# Side-chain swaps in a nanobody against a Fonsecaea YCII-related protein

Target, a YCII-related domain-containing protein from Fonsecaea: MATAPPQKSEWLIVVHDLPDTADRRRELLPKHGEDRKNDPAGFWVFGGALLDEPALAGKPISMTGSCMLAYAESKEEILERLERDVLVTGKVWDWEKLQVYPFWRPARPSI

Starting nanobody, numbered sequentially like the target: EVQLVESGGGLVQAGGSLRLSCVASGITLEGSLTAWYRQPPGNERDWVATIYEGSTQYADSVKGRFTVSRDNAKNTLYLQMNSLEPEDTATYYCWDNVESIWGQGTLVTVSS

Structure prediction before any mutation:
């Protein structure tokens, strides 16, 4: 029986850092960014850091996790990529509490 | 072409000061997370300071002595280093999160 071609959809990823990992996150962040550049084009729709407080001028920034939107065929594809991320292998992301949700975005209104 | 170019390193006596510059081309530093790292001789690269949205953070070893800043009109990141100690001897690199790129580095040597 022929299978349909695989289809991609968007997936929302939320993960918090393990306790006391801020220094390790800072040391690993450049490698994490470099690896993201080498991922397949279009796989990462966006990504950013979770903060404990809004970013305001003159105040320290404390990153407490990450949020990403990926364009992928399945949850399994997402998990395979994330488990080899330096933030997982370096014990920054709390892998056991990783959240991955199928996600749908309405078009953004423009003015 | 995207490029970061550090300058301002050199030999300085303990207790002295230096200001490092990192000039960016091909990217705009305003609105980006940018940072200074350093690599002491024979050691791994360590985080020094970060600036994002006007917020700054520093490694404990440099707090109160180093100041990171950015001149958006010149598209330039700065690291003002005061009260330098021999342990600050390293090659200093700037890094930009948007393109995830490094500069070539500038050597700072602090003599006793």
């Amino acid at each position: 029986m022929a299978t349909a071609p695989p289809q991609k959809s968007e997936w929302l990823i939320v993960v918090h850092d393990l306790p006391d990992t801020a220094d390790r996150r800072r040391e690993l962040l450049p490698k994490h960014g470099e690896d993201r550049k080498n991922d397949p084009a279009g796989f990462w729709v966006f990504g950013g850091a979770l903060l404990d407080e809004p970013a305001l001028a003159g105040k320290p920034i404390s990153m407490t996790g990450s949020c990403m939107l990926a364009y992928a065929e399945s949850k399994e594809e997402i998990l395979e990529r994330l488990e080899r991320d330096v933030l997982v292998t370096g014990k920054v992301w709390d892998w056991e509490k990783l959240q991955v949700y199928p996600f749908w975005r309405p078009a953004r209104p423009s003015i | 072409e995207v490029q970061l170019v550090e300058s301002g390193g050199g030999l300085v006596q303990a207790g002295g000061s230096l200001r490092l510059s990192c000039v960016a081309s091909g990217i705009t530093l305003e609105g980006s997370l940018t940072a200074w790292y350093r690599q002491p001789p024979g050691n791994e690269r360590d985080w020094v300071a970060t600036i994002y949205e006007g917020s700054t953070q520093y490694a404990d070893s440099v707090k109160g002595r180093f100041t990171v800043s950015r001149d958006n009109a010149k598209n330039t990141l700065y690291l003002q280093m005061n009260s330098l100690e021999p342990e600050d001897t390293a090659t200093y690199y700037c890094w930009d999160n948007v393109e995830s790129i490094w500069g070539q580095g500038t050597l700072v040597t602090v003599s006793s």

All structures and binding outcomes here were predicted by computation, and none was measured.

## Step 1

Carrying tyrosine in place of Thr56, aspartate in place of Gln57 and glutamine in place of Val98, the binder was predicted to attach more firmly than the starting design.

In CDR2, Thr56 had only grazed a target loop, whereas Tyr56 lay against that loop's Gly58 and hydrogen-bonded to the backbone of Gly58, Lys59 and Ile61. Asp57 gave up glutamine's contacts with target Pro60 and Ile61 for a salt bridge to target Arg26. Gln98, in CDR3, merely brushed target Arg36. The CDR2 changes seemed the likelier source of the gain, and all three swaps were kept.

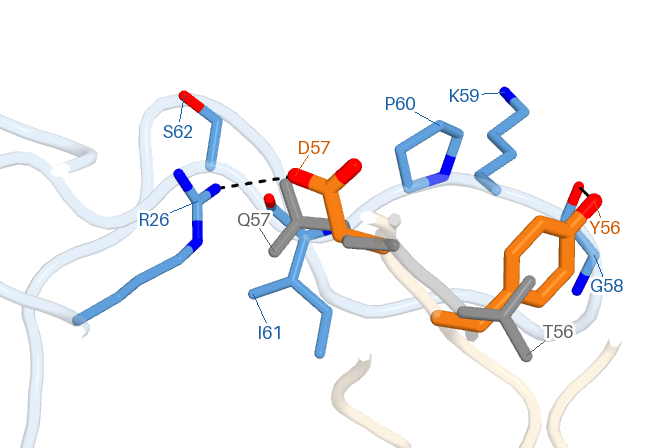
Tyrosine in place of Thr56 and aspartate in place of Gln57 near target Arg26 and Gly58 to Ser62, with old side chains gray, new ones orange and target residues blue. The close-ups each come from a single predicted structure, whose polar contacts are dashed; the discussion ignores those that don't recur across predictions.

## Step 2

With proline in place of Gly54 and aspartate in place of Glu99, the variant was predicted to underperform the best design so far.

Gly54 had shared a backbone hydrogen bond with target Gly58. Proline, which has no amide hydrogen and restricts the backbone, rested against target Ala55, Leu56 and Ala57 instead, and binder Tyr56 lost its bonds to target Gly58 and Lys59. Asp99 preserved the backbone bond to target Lys37, so the disturbed CDR2 was the likelier cause.

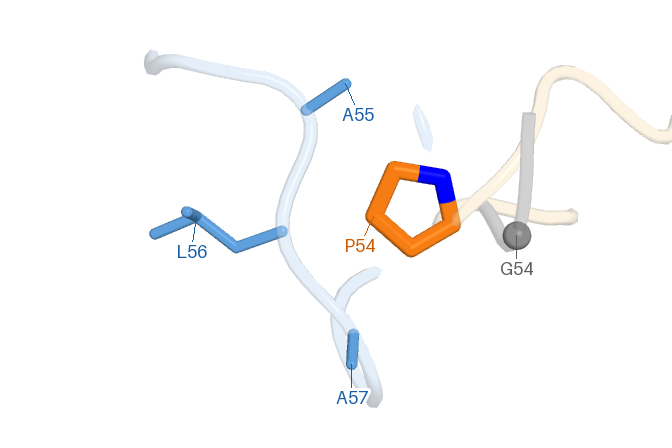
Proline in place of Gly54, with target Ala55, Leu56 and Ala57.

## Step 3

Compared with the best design so far, the binder carrying phenylalanine in place of Gly54 and glutamine in place of Asp57 showed a large predicted loss of affinity.

Phe54 touched target Ala57, but the bond to target Gly58 disappeared, and Tyr56 again lost its bonds to target Gly58 and Lys59. Gln57 traded the salt bridge for hydrogen bonds to target Arg26 and the Ile61 backbone. The repeated damage at Tyr56 suggested that this turn of CDR2 suited a small, flexible glycine.

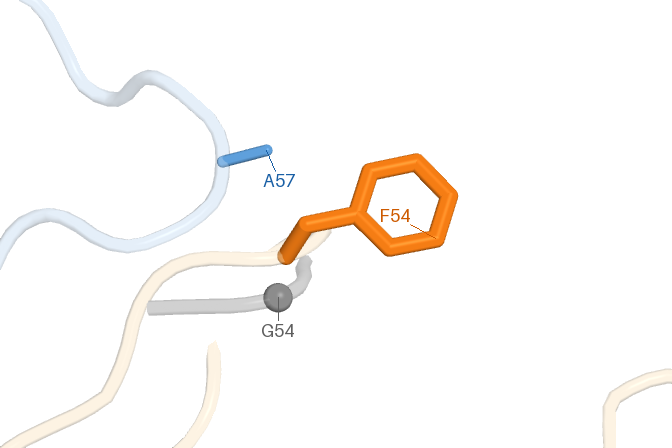
Phenylalanine in place of Gly54, with target Ala57.

## Step 4

Given threonine in place of Tyr56, aspartate in place of Gln98 and asparagine in place of Ser100, the binder was predicted to attach far less firmly.

The complex could not be modelled reliably, so only the old contacts offered clues. Tyr56 had held the target loop, and Ser100, in CDR3, had hydrogen-bonded to the backbone of Gly33 and Glu34 in a target helix. Threonine had been workable in the starting design, which cast some suspicion on the CDR3 swaps.

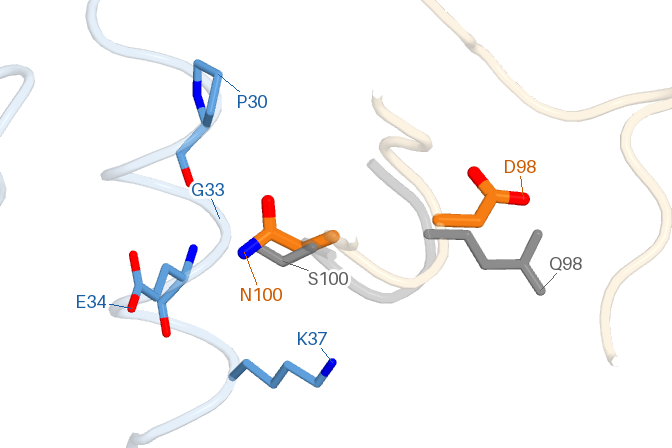
Asparagine in place of Ser100 and aspartate in place of Gln98, with target Pro30, Gly33, Glu34 and Lys37.

## Step 5

The pairing of tryptophan in place of Asn97 and aspartate in place of Ser100 fell short of the best design so far in predicted binding.

Trp97 exchanged a backbone bond to target Arg36 for contact with target Leu29 and Gly48. Asp100 lay against target Gly33, Glu34 and Lys37, but lost serine's bond to Gly33. Putting a negative charge beside Glu34 may have cost more than the tryptophan added, although the two effects were not separated. Step 1's design remained the base.

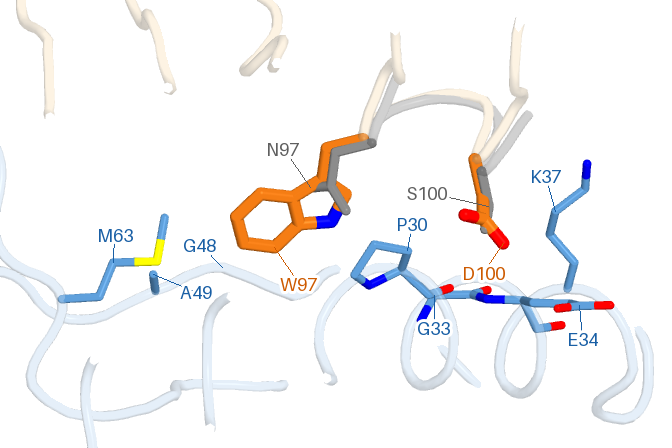
Aspartate in place of Ser100 and tryptophan in place of Asn97, with target residues including Gly33, Glu34, Lys37 and Gly48.

## Step 6

Relative to the best design so far, the binder with isoleucine in place of Tyr52, aspartate in place of Ser55, glutamine in place of Asp57 and tryptophan in place of Asn97 gained predicted affinity.

In CDR2, Ile52 met target Ile61, a good hydrophobic match, where tyrosine had touched target Ala55. Ser55 had bonded to the backbone of target Leu56 and Lys59, while Asp55 sat against Pro60 and Ile61 and bonded to the Ile61 backbone. Gln57 bridged target Arg26 and Ile61 with hydrogen bonds. Trp97 covered target Leu29, His32 and Gly33, and binder Leu33 also reached Leu29.

The binder lost its contacts with target Gly58, but better burial of Ile61 and Leu29 plausibly outweighed that. All four swaps were kept. Gln57 and Trp97 had each appeared in a losing variant, a reminder that a group's result says little about any one member.

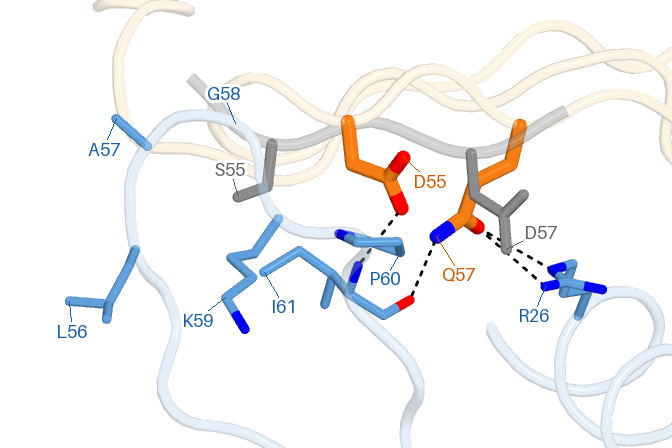
Aspartate in place of Ser55 and glutamine in place of Asp57, with target Arg26 and Leu56 to Ile61.

## Step 7

Carrying isoleucine in place of Leu33, tyrosine in place of Ile52, leucine in place of Trp95 and valine in place of Trp97, the binder was expected to hold the target much more weakly.

No dependable pose emerged. The two CDR3 tryptophans had together covered target Leu29, Pro30, His32 and Gly33, and smaller side chains probably could not span that surface. The swaps also altered Leu33, in CDR1, and Ile52, which had touched target Leu29 and Ile61 respectively.

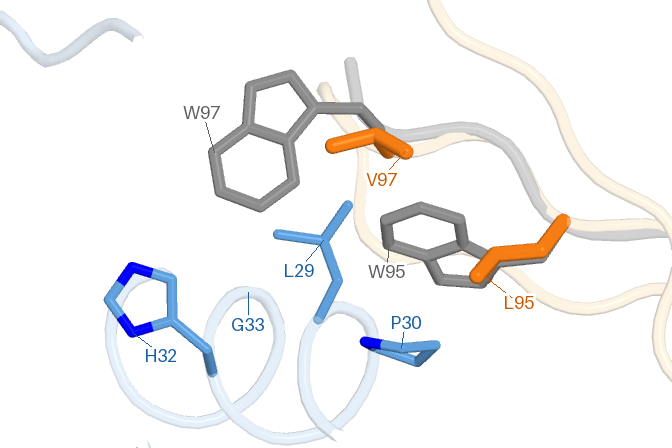
Valine in place of Trp97 and leucine in place of Trp95, overlaid on the earlier design's pose, with target Leu29, Pro30, His32 and Gly33.

## Step 8

A set comprising asparagine in place of both Leu33 and Ile52, leucine in place of Asp55 and arginine in place of Ser100 was predicted to fare far worse than the best design so far.

The binder's placement was uncertain. Polar asparagines replaced hydrophobic partners of target Leu29 and Ile61, leucine offered no side-chain hydrogen bond to the target loop, and arginine brought bulk where serine had fitted against target Gly33. Any of these could have contributed.

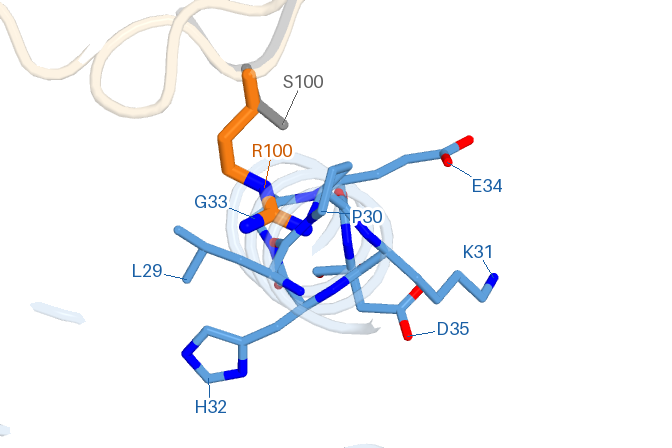
Arginine in place of Ser100, overlaid on the earlier design's pose, with target Leu29 to Asp35.

## Step 9

Against the best design so far, the binder with arginine in place of Ile52 and tyrosine in place of Trp95 showed a steep drop in predicted affinity.

Again there was no trustworthy pose. Arginine put a charge where isoleucine had met target Ile61, and tyrosine offered a smaller ring to target Leu29 and Pro30, so both hydrophobic patches may have suffered.

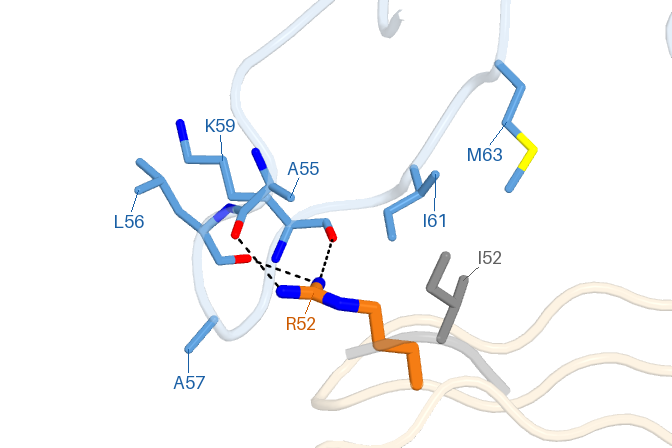
Arginine in place of Ile52, with target residues including Ala55, Lys59, Ile61 and Met63.

## Step 10

With leucine in place of Ile52, glutamine in place of Glu99 and threonine in place of Ser100, the binder was predicted to attach far less firmly.

These conservative swaps left no credible model of the complex, and the old contacts did not explain so large a loss. Glu99 had bonded to target Lys37 through the backbone, though its charge may also have helped. Threonine's extra methyl group may have crowded target Gly33, and leucine may have fitted target Ile61 differently.

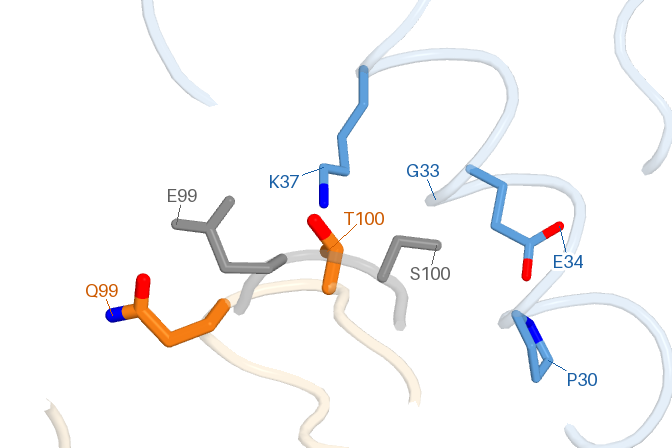
Threonine in place of Ser100 and glutamine in place of Glu99, with target Pro30, Gly33, Glu34 and Lys37.

## Step 11

The combination of arginine in place of Asp55 and phenylalanine in place of Ile101 trailed the best design so far by a wide predicted margin.

Arg55 formed a salt bridge with target Asp52, bonded to the backbone of target Glu53, Pro54 and Pro60, and stretched along the loop. However, aspartate's bond to target Ile61 vanished, as did a backbone bond between binder Trp47 and target Glu27. Phe101, in CDR3, lost isoleucine's faint contact with target Lys37. The contacts did not account for the size of the loss, and a richer-looking interface was no guarantee of a better prediction.

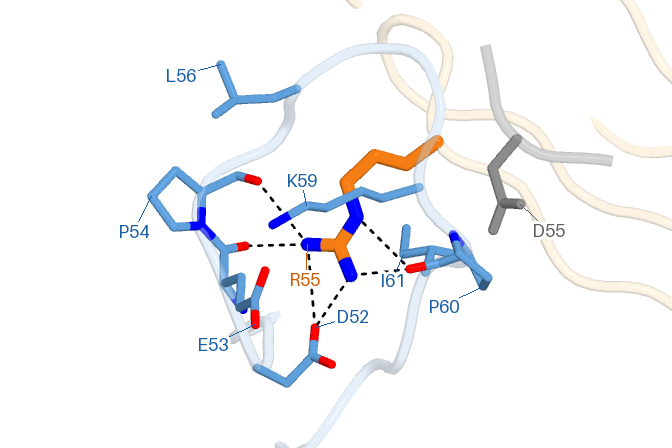
Arginine in place of Asp55, with target residues including Asp52, Glu53, Pro54, Pro60 and Ile61.

## Step 12

In comparison to the best design so far, the binder carrying asparagine in place of Thr34 and valine in place of Gln98 showed a predicted gain in affinity.

Neither position, in CDR1 and CDR3 respectively, consistently touched the target before or after, so the effect was presumably indirect. Binder Glu53 now reached target Ile61, and Ser100 gained a backbone bond to target Lys37. Trp97 shifted from target His32 and Gly33 to the hydrophobic Met63, while binder Leu33 left target Leu29. Both swaps were kept, returning position 98 to its starting residue.

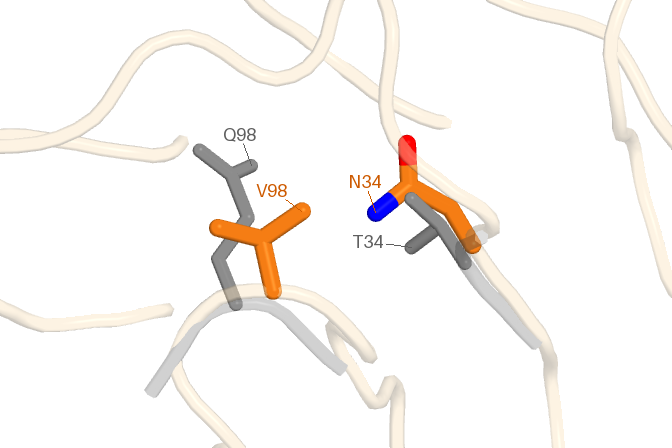
Valine in place of Gln98 and asparagine in place of Thr34, with no target residue near enough to draw.

## Step 13

Bearing proline in place of Leu33 and lysine in place of Gln57, the binder was predicted to grip the target far more loosely.

No pose could be assigned with confidence. Gln57 had hydrogen-bonded to target Arg26 and Ile61, and lysine would bring a like charge toward that arginine. Leu33 had only skimmed target Met63, but proline could have distorted CDR1.

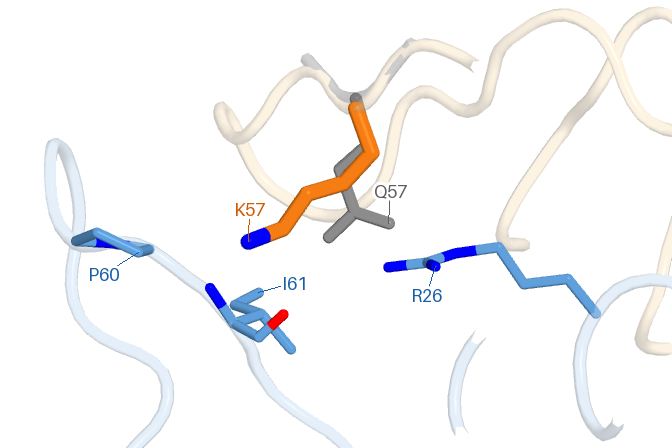
Lysine in place of Gln57, overlaid on the earlier design's pose, with target Arg26, Pro60 and Ile61.

## Step 14

Together, tyrosine in place of Ile52, aspartate in place of Glu53 and asparagine in place of Trp97 were predicted to perform far below the best design so far.

The modelled binding position was unreliable. The swaps changed neighbours of target Ile61 and removed the ring lying against target Leu29 and Met63. Tyr52 and Asn97 had both been workable earlier, so the remodelled interface may have come to depend on their replacements.

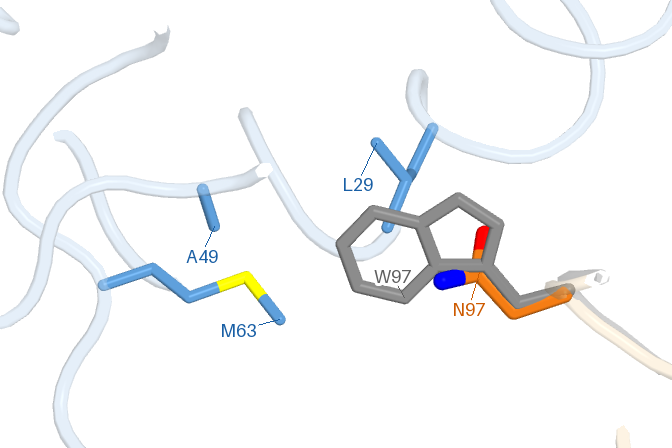
Asparagine in place of Trp97, with target Leu29, Ala49 and Met63.

## Step 15

Next to the best design so far, the binder with aspartate in place of Leu33 and glutamate in place of Asp55 showed a large loss of predicted affinity.

This complex also could not be placed reliably. Aspartate introduced a charge near hydrophobic target Met63. Glutamate preserved the charge at position 55, but may have been too long to reproduce the fit against target Pro60 and Ile61.

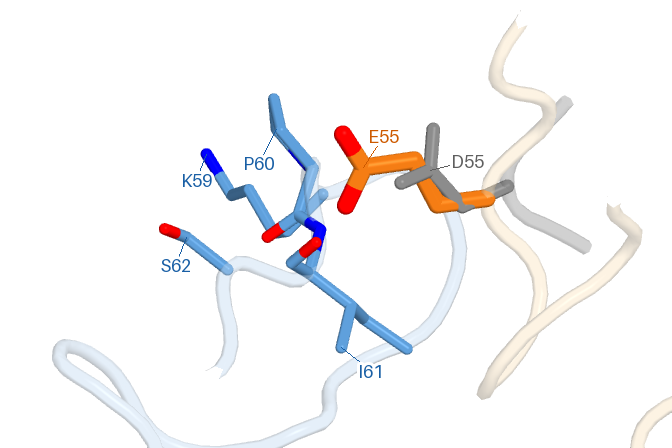
Glutamate in place of Asp55, overlaid on the earlier design's pose, with target Lys59 to Ser62.

## Step 16

Carrying asparagine in place of Asp55, tyrosine in place of Ser100 and leucine in place of Ile101, the binder was predicted to attach much less firmly.

The pose shifted. Asn55 bonded to the backbone of target Leu56 and Lys59, as serine once had, rather than to Ile61, and binder Glu53 lost touch with Ile61. Tyr100 still met target Gly33 and Lys37 but lacked the backbone bond to Lys37, which Leu101 did not engage. The hold on both loop and helix appeared to have slipped.

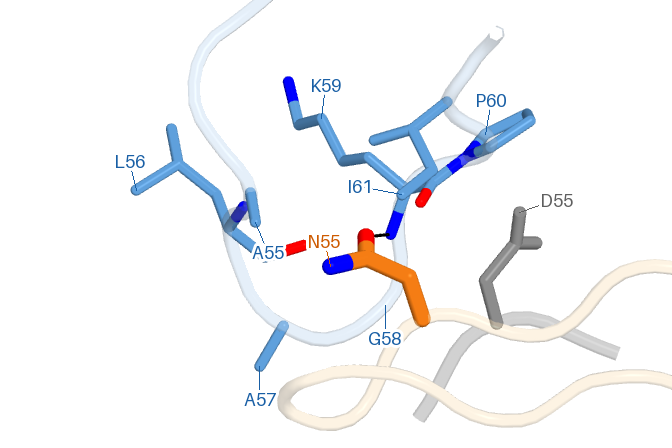
Asparagine in place of Asp55, with target Ala55 to Ile61.

## What the predictions favor for this target

The best design overall came from step 12, with a confidently modelled interface and far better predicted binding than the start. It differed from the start by Asn34, Ile52, Asp55, Tyr56 and Trp97.

Final sequence: EVQLVESGGGLVQAGGSLRLSCVASGITLEGSLNAWYRQPPGNERDWVATIIEGDYQYADSVKGRFTVSRDNAKNTLYLQMNSLEPEDTATYYCWDWVESIWGQGTLVTVSS

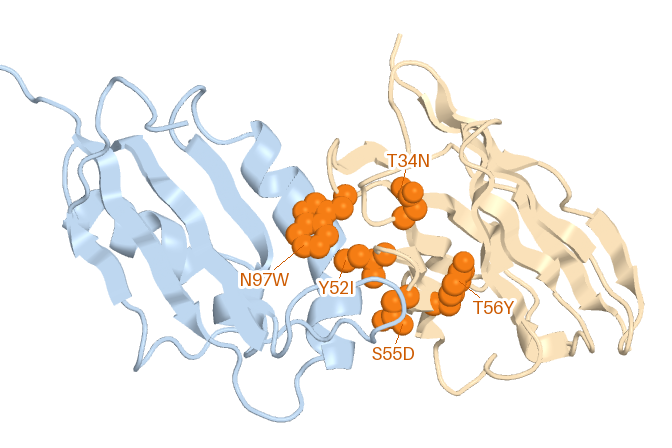
The whole final complex, with the target pale blue, the binder pale orange and side chains that differ from the start as orange spheres.

Along the target's helical stretch, the predictions favored large aromatics: binder Trp95 over Leu29 and Pro30, and Trp97 against Leu29 and Met63. Framework Tyr37, Trp47 and Trp102, never varied, completed the cover of target Arg26 and Pro30. Beside target Gly33 and Lys37, they favored a small serine at binder position 100, next to Glu99.

At the target loop around Pro60 and Ile61, they favored hydrophobic Ile52 and short, hydrogen-bonding Asp55 on the binder, with Glu53 alongside and glycine at 54. Both glutamine and aspartate at binder position 57 could engage target Arg26.

The predictions disfavored variants with smaller replacements for the CDR3 tryptophans, anything larger at binder positions 54 or 100, a positive charge at 52, 55 or 57, or a polar residue or proline at 33. Because every step combined swaps, these preferences remained inferences from groups of changes.